# Fitting a minibinder to a DUF4426 protein

The target is a DUF4426 domain-containing protein from Marinagarivorans. Its site spans a set of strands, a neighboring helical stretch rich in hydrophobic side chains, and a loop of mixed character.

Target sequence: MRHIPLGVTFSLILVLNALSLKTYAGELNQDSTAVFGDYTVHYSAFNSTFLLPDIAAAYDLVRAKDQTLLNITVQDKNGKSIDAKLDGYAQNLMQQKKVIAFKTIKEPHAVYSIGALRITNEEVFNFVITITPENTTPFTLKFTRKLYVE

The starting design is a 65-residue helical minibinder: ETFYEYLKRKFEKYYDKLLKYFEKRGKKEEVKLLKKVKRSKNPFDYIQFYINFNKFIKNPKLLDE

Here is the predicted structure of the unmutated complex.
């Protein structure tokens, strides 16, 4: 049971405490990493409703039950997150390709990219993401995910 | 405040309580993730923190149990 308004409803949560200790998500979201020469790529998919409304609005990201966000962080050999051009798509089992437009987010101490994908519940996608760091030959990240409407 | 800044602030605020909460319960994978995020220099790890611990970020009193 996950309902997360910014104003957090404190008064009734005590009733659920015992269940909460036993029922929070059983497995951690998978930490996905791929290495390409001197570069390390971290990637994860999550439902767009996990974002706070103000954060989603600030980056023009849609929050919707059927919208998945793909987070990609590229690190150089020193572990520093860096900018890279991302070109990608996801192809479902019906051979439909959905192009993913990535937004690169540059903060004072972090660089990462967010792509958005509208999905049908339990849809399986094959992702193909071409990553081009500055002055570098591009490399391709491929992975498969089953995605859920929440 | 940016999303990365928000996540970093929440992690720093609740790290000690989260670590103690999961250590007490023998939750080794959660402890391992928290320690990884503690030494992290990249935004991916803070997002992984959020995805896996947002229940406690949004209702911190659960950590007092």
């Amino acid at each position: 049971m996950r309902h997360i308004p910014l104003g957090v409803t404190f008064s009734l949560i005590l009733v659920l405490n015992a269940l909460s200790l036993k029922t929070y998500a059983g497995e951690l979201n998978q930490d996905s990493t791929a290495v390409f020469g001197d570069y390390t790529v971290h990637y994860s998919a999550f439902n767009s409703t996990f974002l706070l409304p103000d954060i989603a609005a600030a980056y023009d990201l849609v929050r919707a039950k059927d919208q998945t966000l793909l987070n990609i962080t590229v690190q150089d050999k020193n572990g520093k997150s860096i900018d890279a051009k991302l070109d990608g798509y996801a192809q479902n089992l019906m051979q439909q390709k959905k192009v993913i437009a990535f937004k690169t987010i540059k903060e004072p101490h972090a660089v990462y990219s967010i792509g958005a994908l509208r999905i049908t519940n339990e849809e399986v996608f094959n992702f193909v993401i071409t990553i081009t760091p500055e002055n570098t030959t591009p490399f391709t990240l491929k992975f498969t995910r089953k995605l859920y409407v929440e | 405040e940016t999303f990365y800044e928000y996540l970093k602030r929440k992690f720093e605020k609740y790290y000690d309580k989260l670590l103690k909460y999961f250590e007490k319960r023998g939750k080794k994978e959660e402890v391992k993730l928290l320690k990884k995020v503690k030494r992290s220099k990249n935004p991916f790890d803070y997002i992984q923190f959020y995805i896996n611990f947002n229940k406690f970020i949004k209702n911190p009193k659960l950590l007092d149990e």

All structures and outcomes here come from computation, with nothing measured by experiment. Each trial makes substitutions in the running best, which at first is the starting design.

## Helix 3 and its surroundings

Problem: What does K36R+N52D do in the binder's helices 2 and 3?

Solution: It is expected to reduce affinity. Originally, binder Lys36 forms a salt bridge with target Asp31, while binder Asn52 rests against target Leu28 and Asn29 and hydrogen-bonds to the latter's backbone. The variant cannot be placed reliably, so repulsion between the new aspartate and this acidic loop is only a possibility.

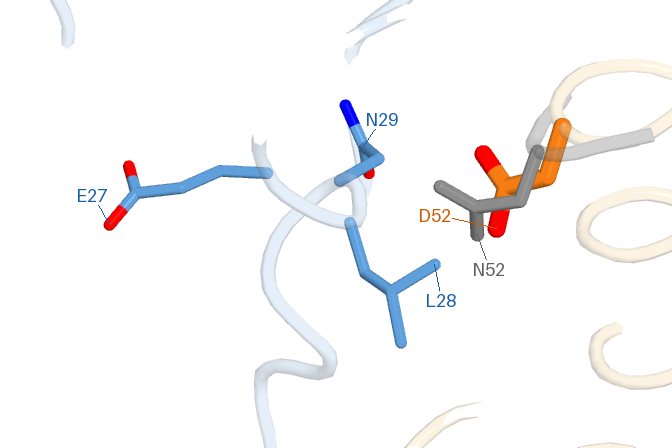
N52D is overlaid on the earlier pose near target Glu27, Leu28 and Asn29, with the old side chain gray, the new one orange and target residues blue. Throughout, dashed lines are the polar contacts of just the one model drawn; the description keeps to bonds found in a majority of the models.

Problem: How does T2S+K58W fare, at opposite ends of the binder?

Solution: Affinity is expected to fall. Binder Thr2 touches and hydrogen-bonds to target Glu107, while binder Lys58 only grazes target Phe50. Serine removes a methyl group and tryptophan adds bulk, but no dependable pose emerges to show which matters.

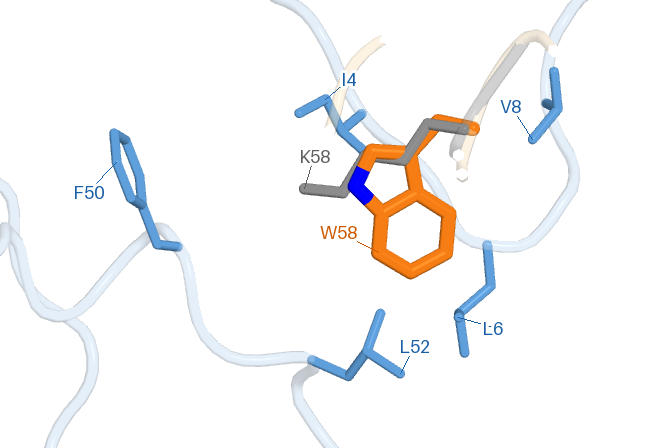
K58W is overlaid on the earlier pose near target Phe50 and Leu52.

Problem: What follows from Y50I+I51H in the middle of helix 3?

Solution: The pair is expected to reduce affinity. Binder Tyr50 and Ile51 both lie against target Phe50, and the isoleucine also reaches target Asn29 and Phe46. Polar histidine may suit this aromatic patch poorly, though the variant's placement is uncertain.

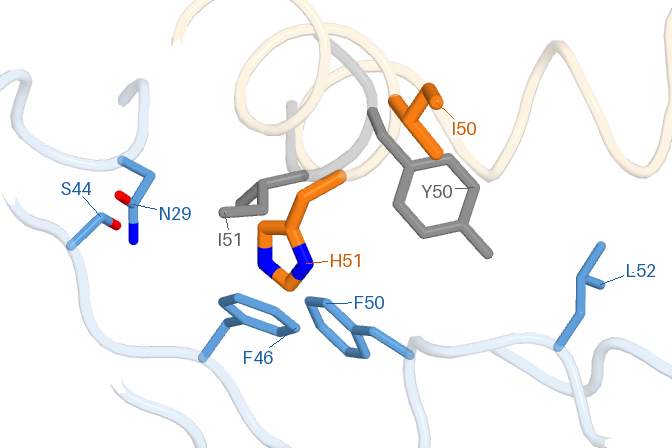
Y50I+I51H is overlaid on the earlier pose near target Phe46, Phe50 and Leu52.

Problem: What about I51V+K58E in the same helix?

Solution: This is expected to enhance affinity and becomes the running best. Binder Val51, smaller but still hydrophobic, keeps isoleucine's partners, and binder Glu58 meets target Leu52. The pose shifts, bringing binder Phe3 against target Tyr112 and into a backbone hydrogen bond with target Glu107. The benefit may come from this reseating, and neither substitution can claim it alone.

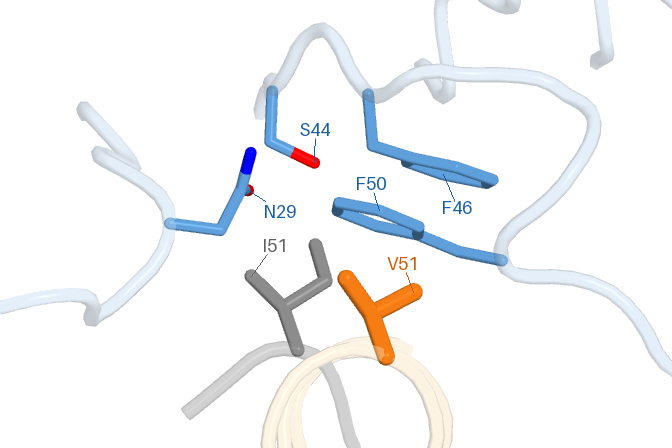
I51V is shown with target Asn29, Phe46 and Phe50.

## The target's helical stretch and nearby strands

Problem: What happens when F3L+Y50S replaces aromatic rings in helices 1 and 3?

Solution: It is expected to enhance affinity greatly, and both substitutions carry forward. Binder Leu3 retains phenylalanine's contacts with target Ile55, Tyr59 and Tyr112. Binder Ser50 still touches target Leu52, but gives up a hydrogen bond there and contact with target Leu51. Meanwhile, binder Tyr6 gains a hydrogen bond to target Asp54, and binder Leu7 reaches target Ile55. The smaller side chains plausibly let helix 1 settle against the target.

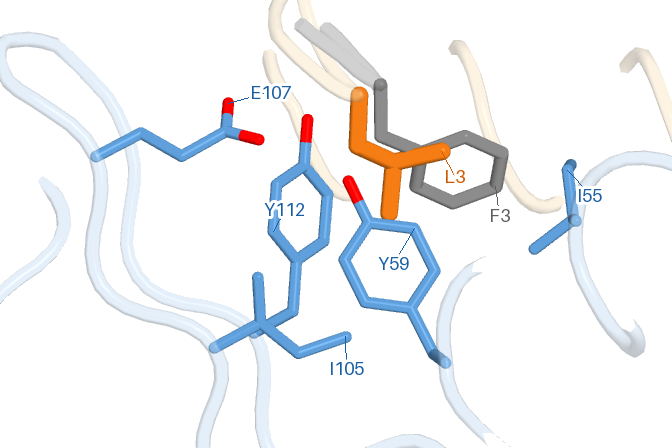
F3L is shown among target Ile55, Tyr59 and Tyr112.

Problem: How does the design respond to L7W+F44N?

Solution: A large reduction in affinity is expected. Binder Phe44 spreads over target Asp31, His42, Tyr43, Ser44, Asn71 and Thr73, of which asparagine keeps only His42 and Thr73. In a shifted pose, binder Trp7 meets target Phe46 and Leu51 instead of Ile55, and binder Tyr6 loses target Asp54. Both lost strand coverage and added bulk could contribute.

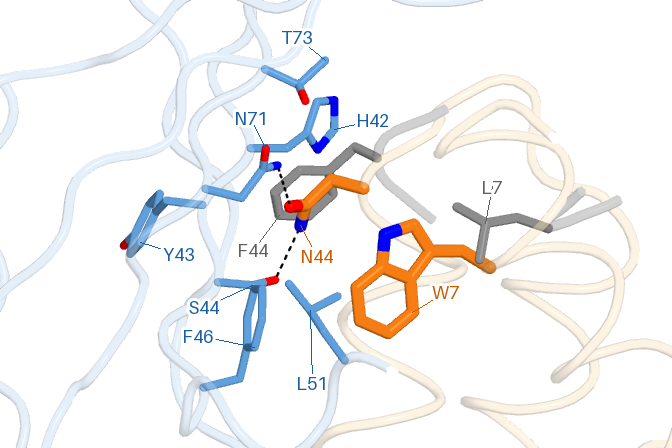
L7W+F44N is shown with target His42, Phe46, Leu51 and Thr73.

Problem: What is the effect of L7A+E58N?

Solution: It is expected to reduce affinity sharply. In the running best, binder Leu7 touches target Ile55, and binder Glu58 lies along target Leu52 and Pro53. Shorter side chains may fail to reach these partners, but the modelled complex is too uncertain to confirm that.

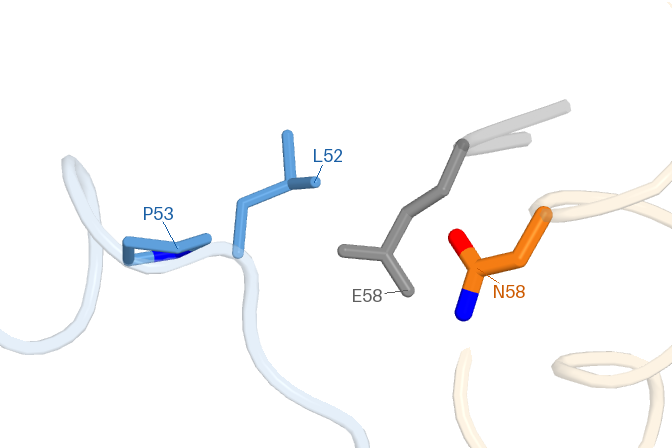
E58N is shown beside target Leu52 and Pro53.

Problem: What comes of changing charges on helix 3 with Q48D+E58R?

Solution: Expected affinity drops steeply. Binder Gln48 hydrogen-bonds to target Asn29 and Ser44 and touches Asp31, whereas aspartate scarcely reaches the surface and may be repelled by that acid. Binder Arg58 finds target Glu150 in a shifted pose, and binder Leu3 loses target Ile55 and Tyr59.

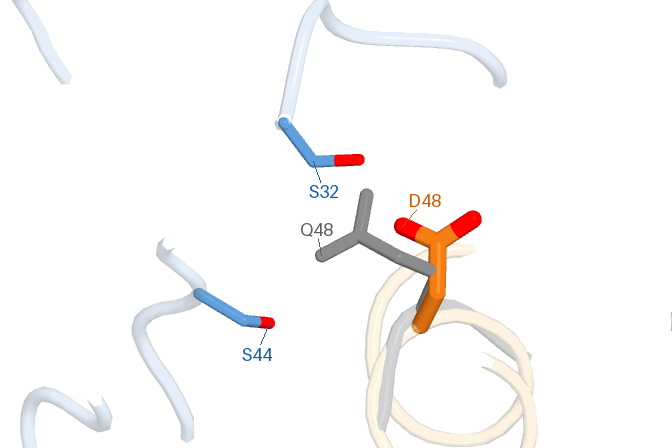
Q48D is shown near target Ser32 and Ser44, with the old binder overlaid on the new pose.

Problem: Where does Y6R+L33F, in helices 1 and 2, lead?

Solution: It is expected to enhance affinity, giving a new running best. Where tyrosine hydrogen-bonds to target Asp54, binder Arg6 makes a salt bridge and bonds to its backbone. Binder Lys10 also pairs with that acid. Binder Phe33 rests on target Leu28, which leucine only brushes. Charge pairing and fuller hydrophobic contact may both help.

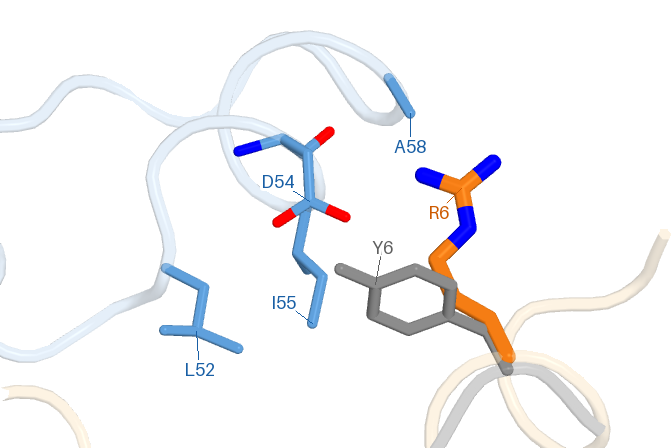
Y6R is shown with target Leu52, Asp54 and Ile55.

## The pocket around binder position 3

Problem: What does L3V+Q48T do?

Solution: These substitutions are expected to reduce affinity. Binder Val3 keeps target Ile55 and Tyr59 but loses Tyr112. Binder Gln48 now hydrogen-bonds to target Asp31, Ser44 and Asn71, and threonine retains only Asp31. Both replacements seem too short to span their sites.

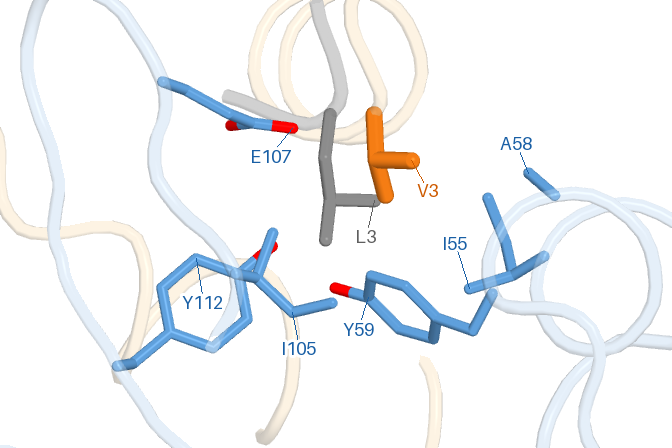
L3V is shown among target Ile55, Tyr59 and Tyr112.

Problem: How does L3E+F22W fare within helix 1?

Solution: It is expected to reduce affinity greatly. The binder adopts a different pose, with its Glu3 hydrogen-bonding to target Ser44, away from leucine's pocket. Binder position 22 makes no lasting target contact in either form. The cost of burying a charge is a likely explanation, though tryptophan could also disturb the binder's fold.

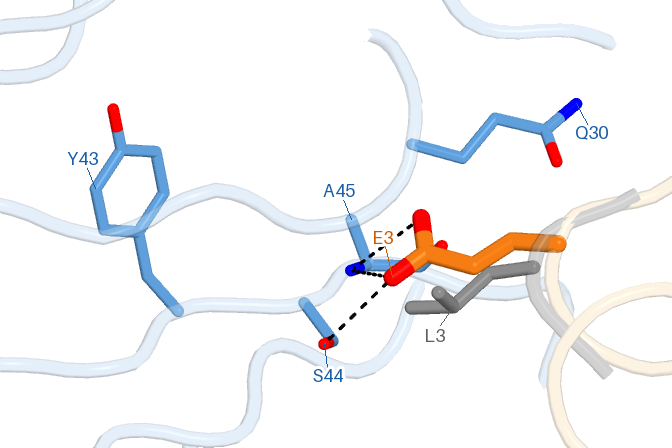
L3E is shown near target Tyr43 and Ser44, with the old binder overlaid on the new pose.

Problem: What if L3F+V51I restores two starting residues?

Solution: Reduced affinity is expected. Binder Phe3 adds target Ala58 and Ile105 to leucine's partners, and binder Ile51 covers target Phe46 and Phe50 as valine does. However, binder Arg6 loses its salt bridge to target Asp54, and binder Gln48 its hydrogen bond to target Asp31. Extra bulk may compromise polar contacts elsewhere.

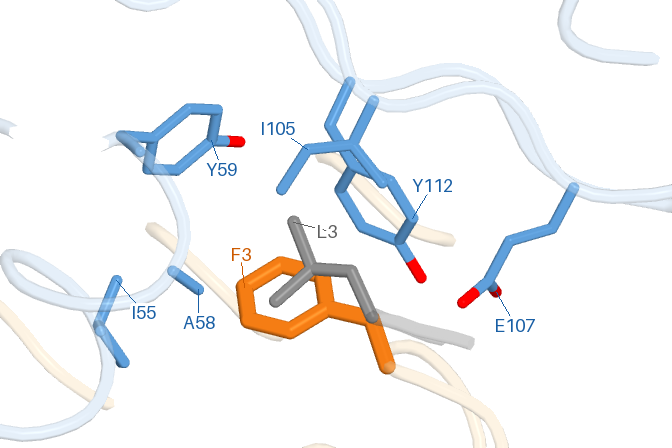
L3F is shown with target Ala58, Tyr59, Ile105 and Tyr112.

Problem: And L3H+E30S, in helices 1 and 2?

Solution: This pair is expected to reduce affinity substantially. Histidine brings polarity to binder Leu3's hydrophobic site, and serine shortens binder Glu30, which leans on target Leu28. Without a trustworthy pose, the cause stays open.

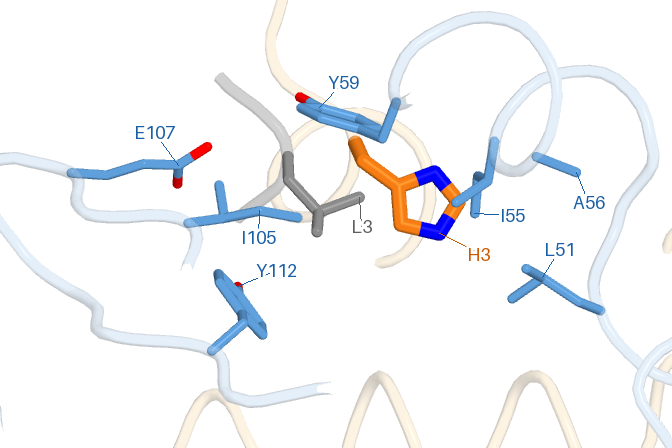
L3H is overlaid on the earlier pose near target Ile55, Tyr59 and Tyr112.

## The faces of helices 2 and 3

Problem: What results from F33L+S50L?

Solution: Affinity is expected to decline. Binder Leu33 still touches target Leu28, and binder Leu50 extends beyond target Leu52 to Ile55. Binder Leu3 loses that same isoleucine, and binder Ile47 loses target Asn71. The larger residue at position 50 may compete with helix 1 for room.

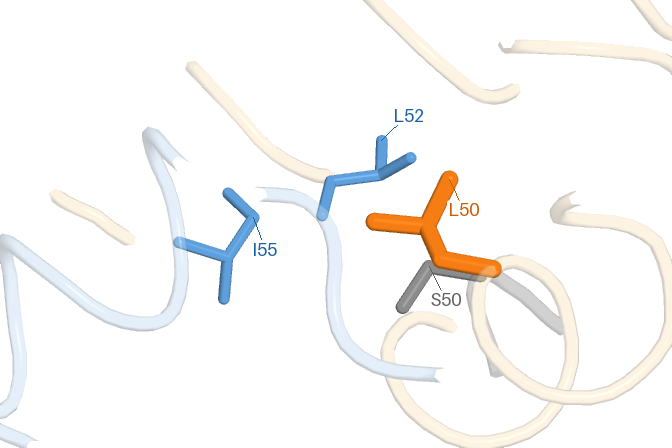
S50L is shown beside target Leu52 and Ile55.

Problem: How does the hydrophobic exchange I47L+V51I turn out?

Solution: It is expected to leave affinity about the same, so the running best stays. Binder position 47 keeps target Asn71 and Tyr112, and position 51 keeps target Phe46 and Phe50. Similar aliphatic side chains appear acceptable here, at least together.

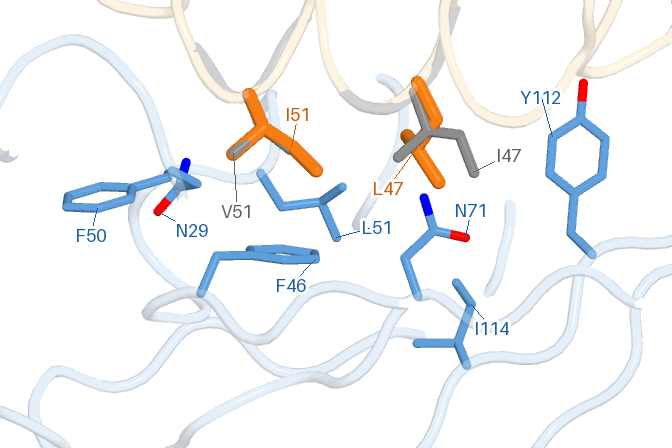
I47L+V51I is shown with target Phe46, Phe50, Asn71 and Tyr112.

Problem: What does Q48S+N54I bring to helix 3?

Solution: Expected affinity is essentially unchanged, and the pair is not kept. Of glutamine's hydrogen bonds, binder Ser48 retains only the one to target Asp31. Binder Ile54 adds target Leu52 to asparagine's contact with Phe50. Added packing may offset the lost bonds.

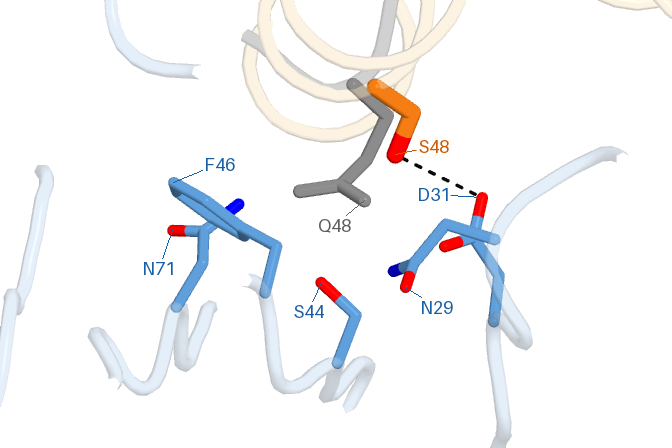
Q48S is shown with target Asp31, Ser44 and Asn71.

Problem: What happens with F33Y+N54Q?

Solution: It is expected to reduce affinity sharply. Binder Tyr33 stays on target Leu28, and binder Gln54 keeps target Phe50 while adding Leu52. Binder Ile47 and Glu58 lose target Asn71 and Pro53, respectively, but these modest changes do not explain so large an effect.

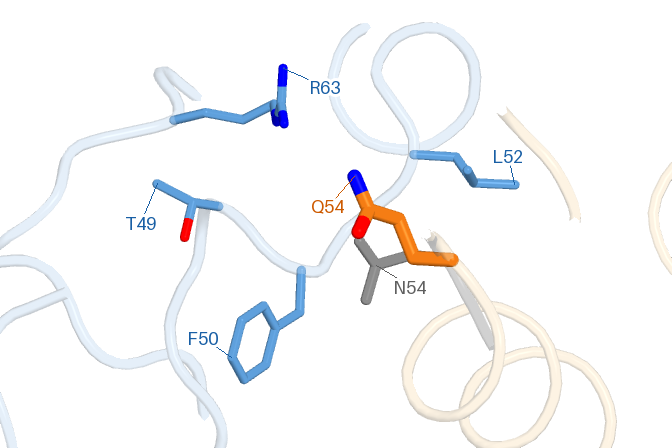
N54Q is shown near target Phe50 and Leu52.

## The whole interface

The overall best design carries F3L+Y6R+L33F+Y50S+I51V+K58E. Its interface is modelled with confidence, and its expected affinity is far above that of the start.

Final sequence: ETLYERLKRKFEKYYDKLLKYFEKRGKKEEVKFLKKVKRSKNPFDYIQFSVNFNKFIENPKLLDE

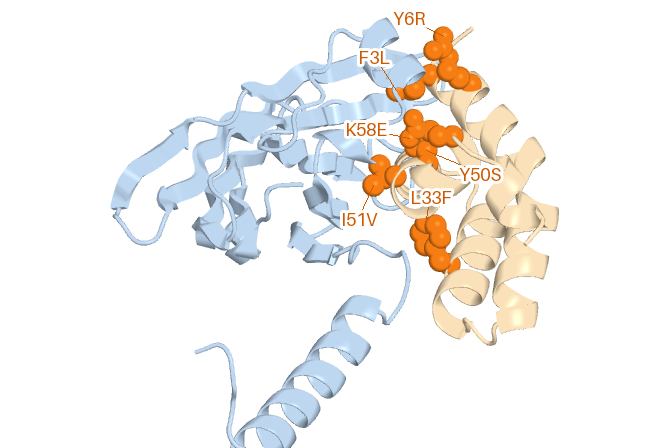
The final complex shows the target in pale blue and the binder in pale orange, with side chains that differ from the start as orange spheres.

On helix 1, the predictions favor medium-sized hydrophobic side chains: leucine at position 3 among target Ile55, Tyr59 and Tyr112, and leucine at position 7 against Ile55. Beside them, they favor positive charges at positions 6 and 10, facing target Asp54.

On helices 2 and 3, they favor binder Phe33 on target Leu28, binder Phe44 across the strands, and binder Gln48 bonding to target Asp31, Ser44 and Asn71. Aliphatic residues suit binder positions 47 and 51, while a small serine at 50 and glutamate at 58 fit beside target Leu52.

Because substitutions come in pairs, the warnings are inferences. The predictions argue against polar or charged residues at binder position 3, much larger or smaller ones at 7, loss of the ring at 44, histidine at 51, and aspartate at 48 or 52 near the target's acidic loop.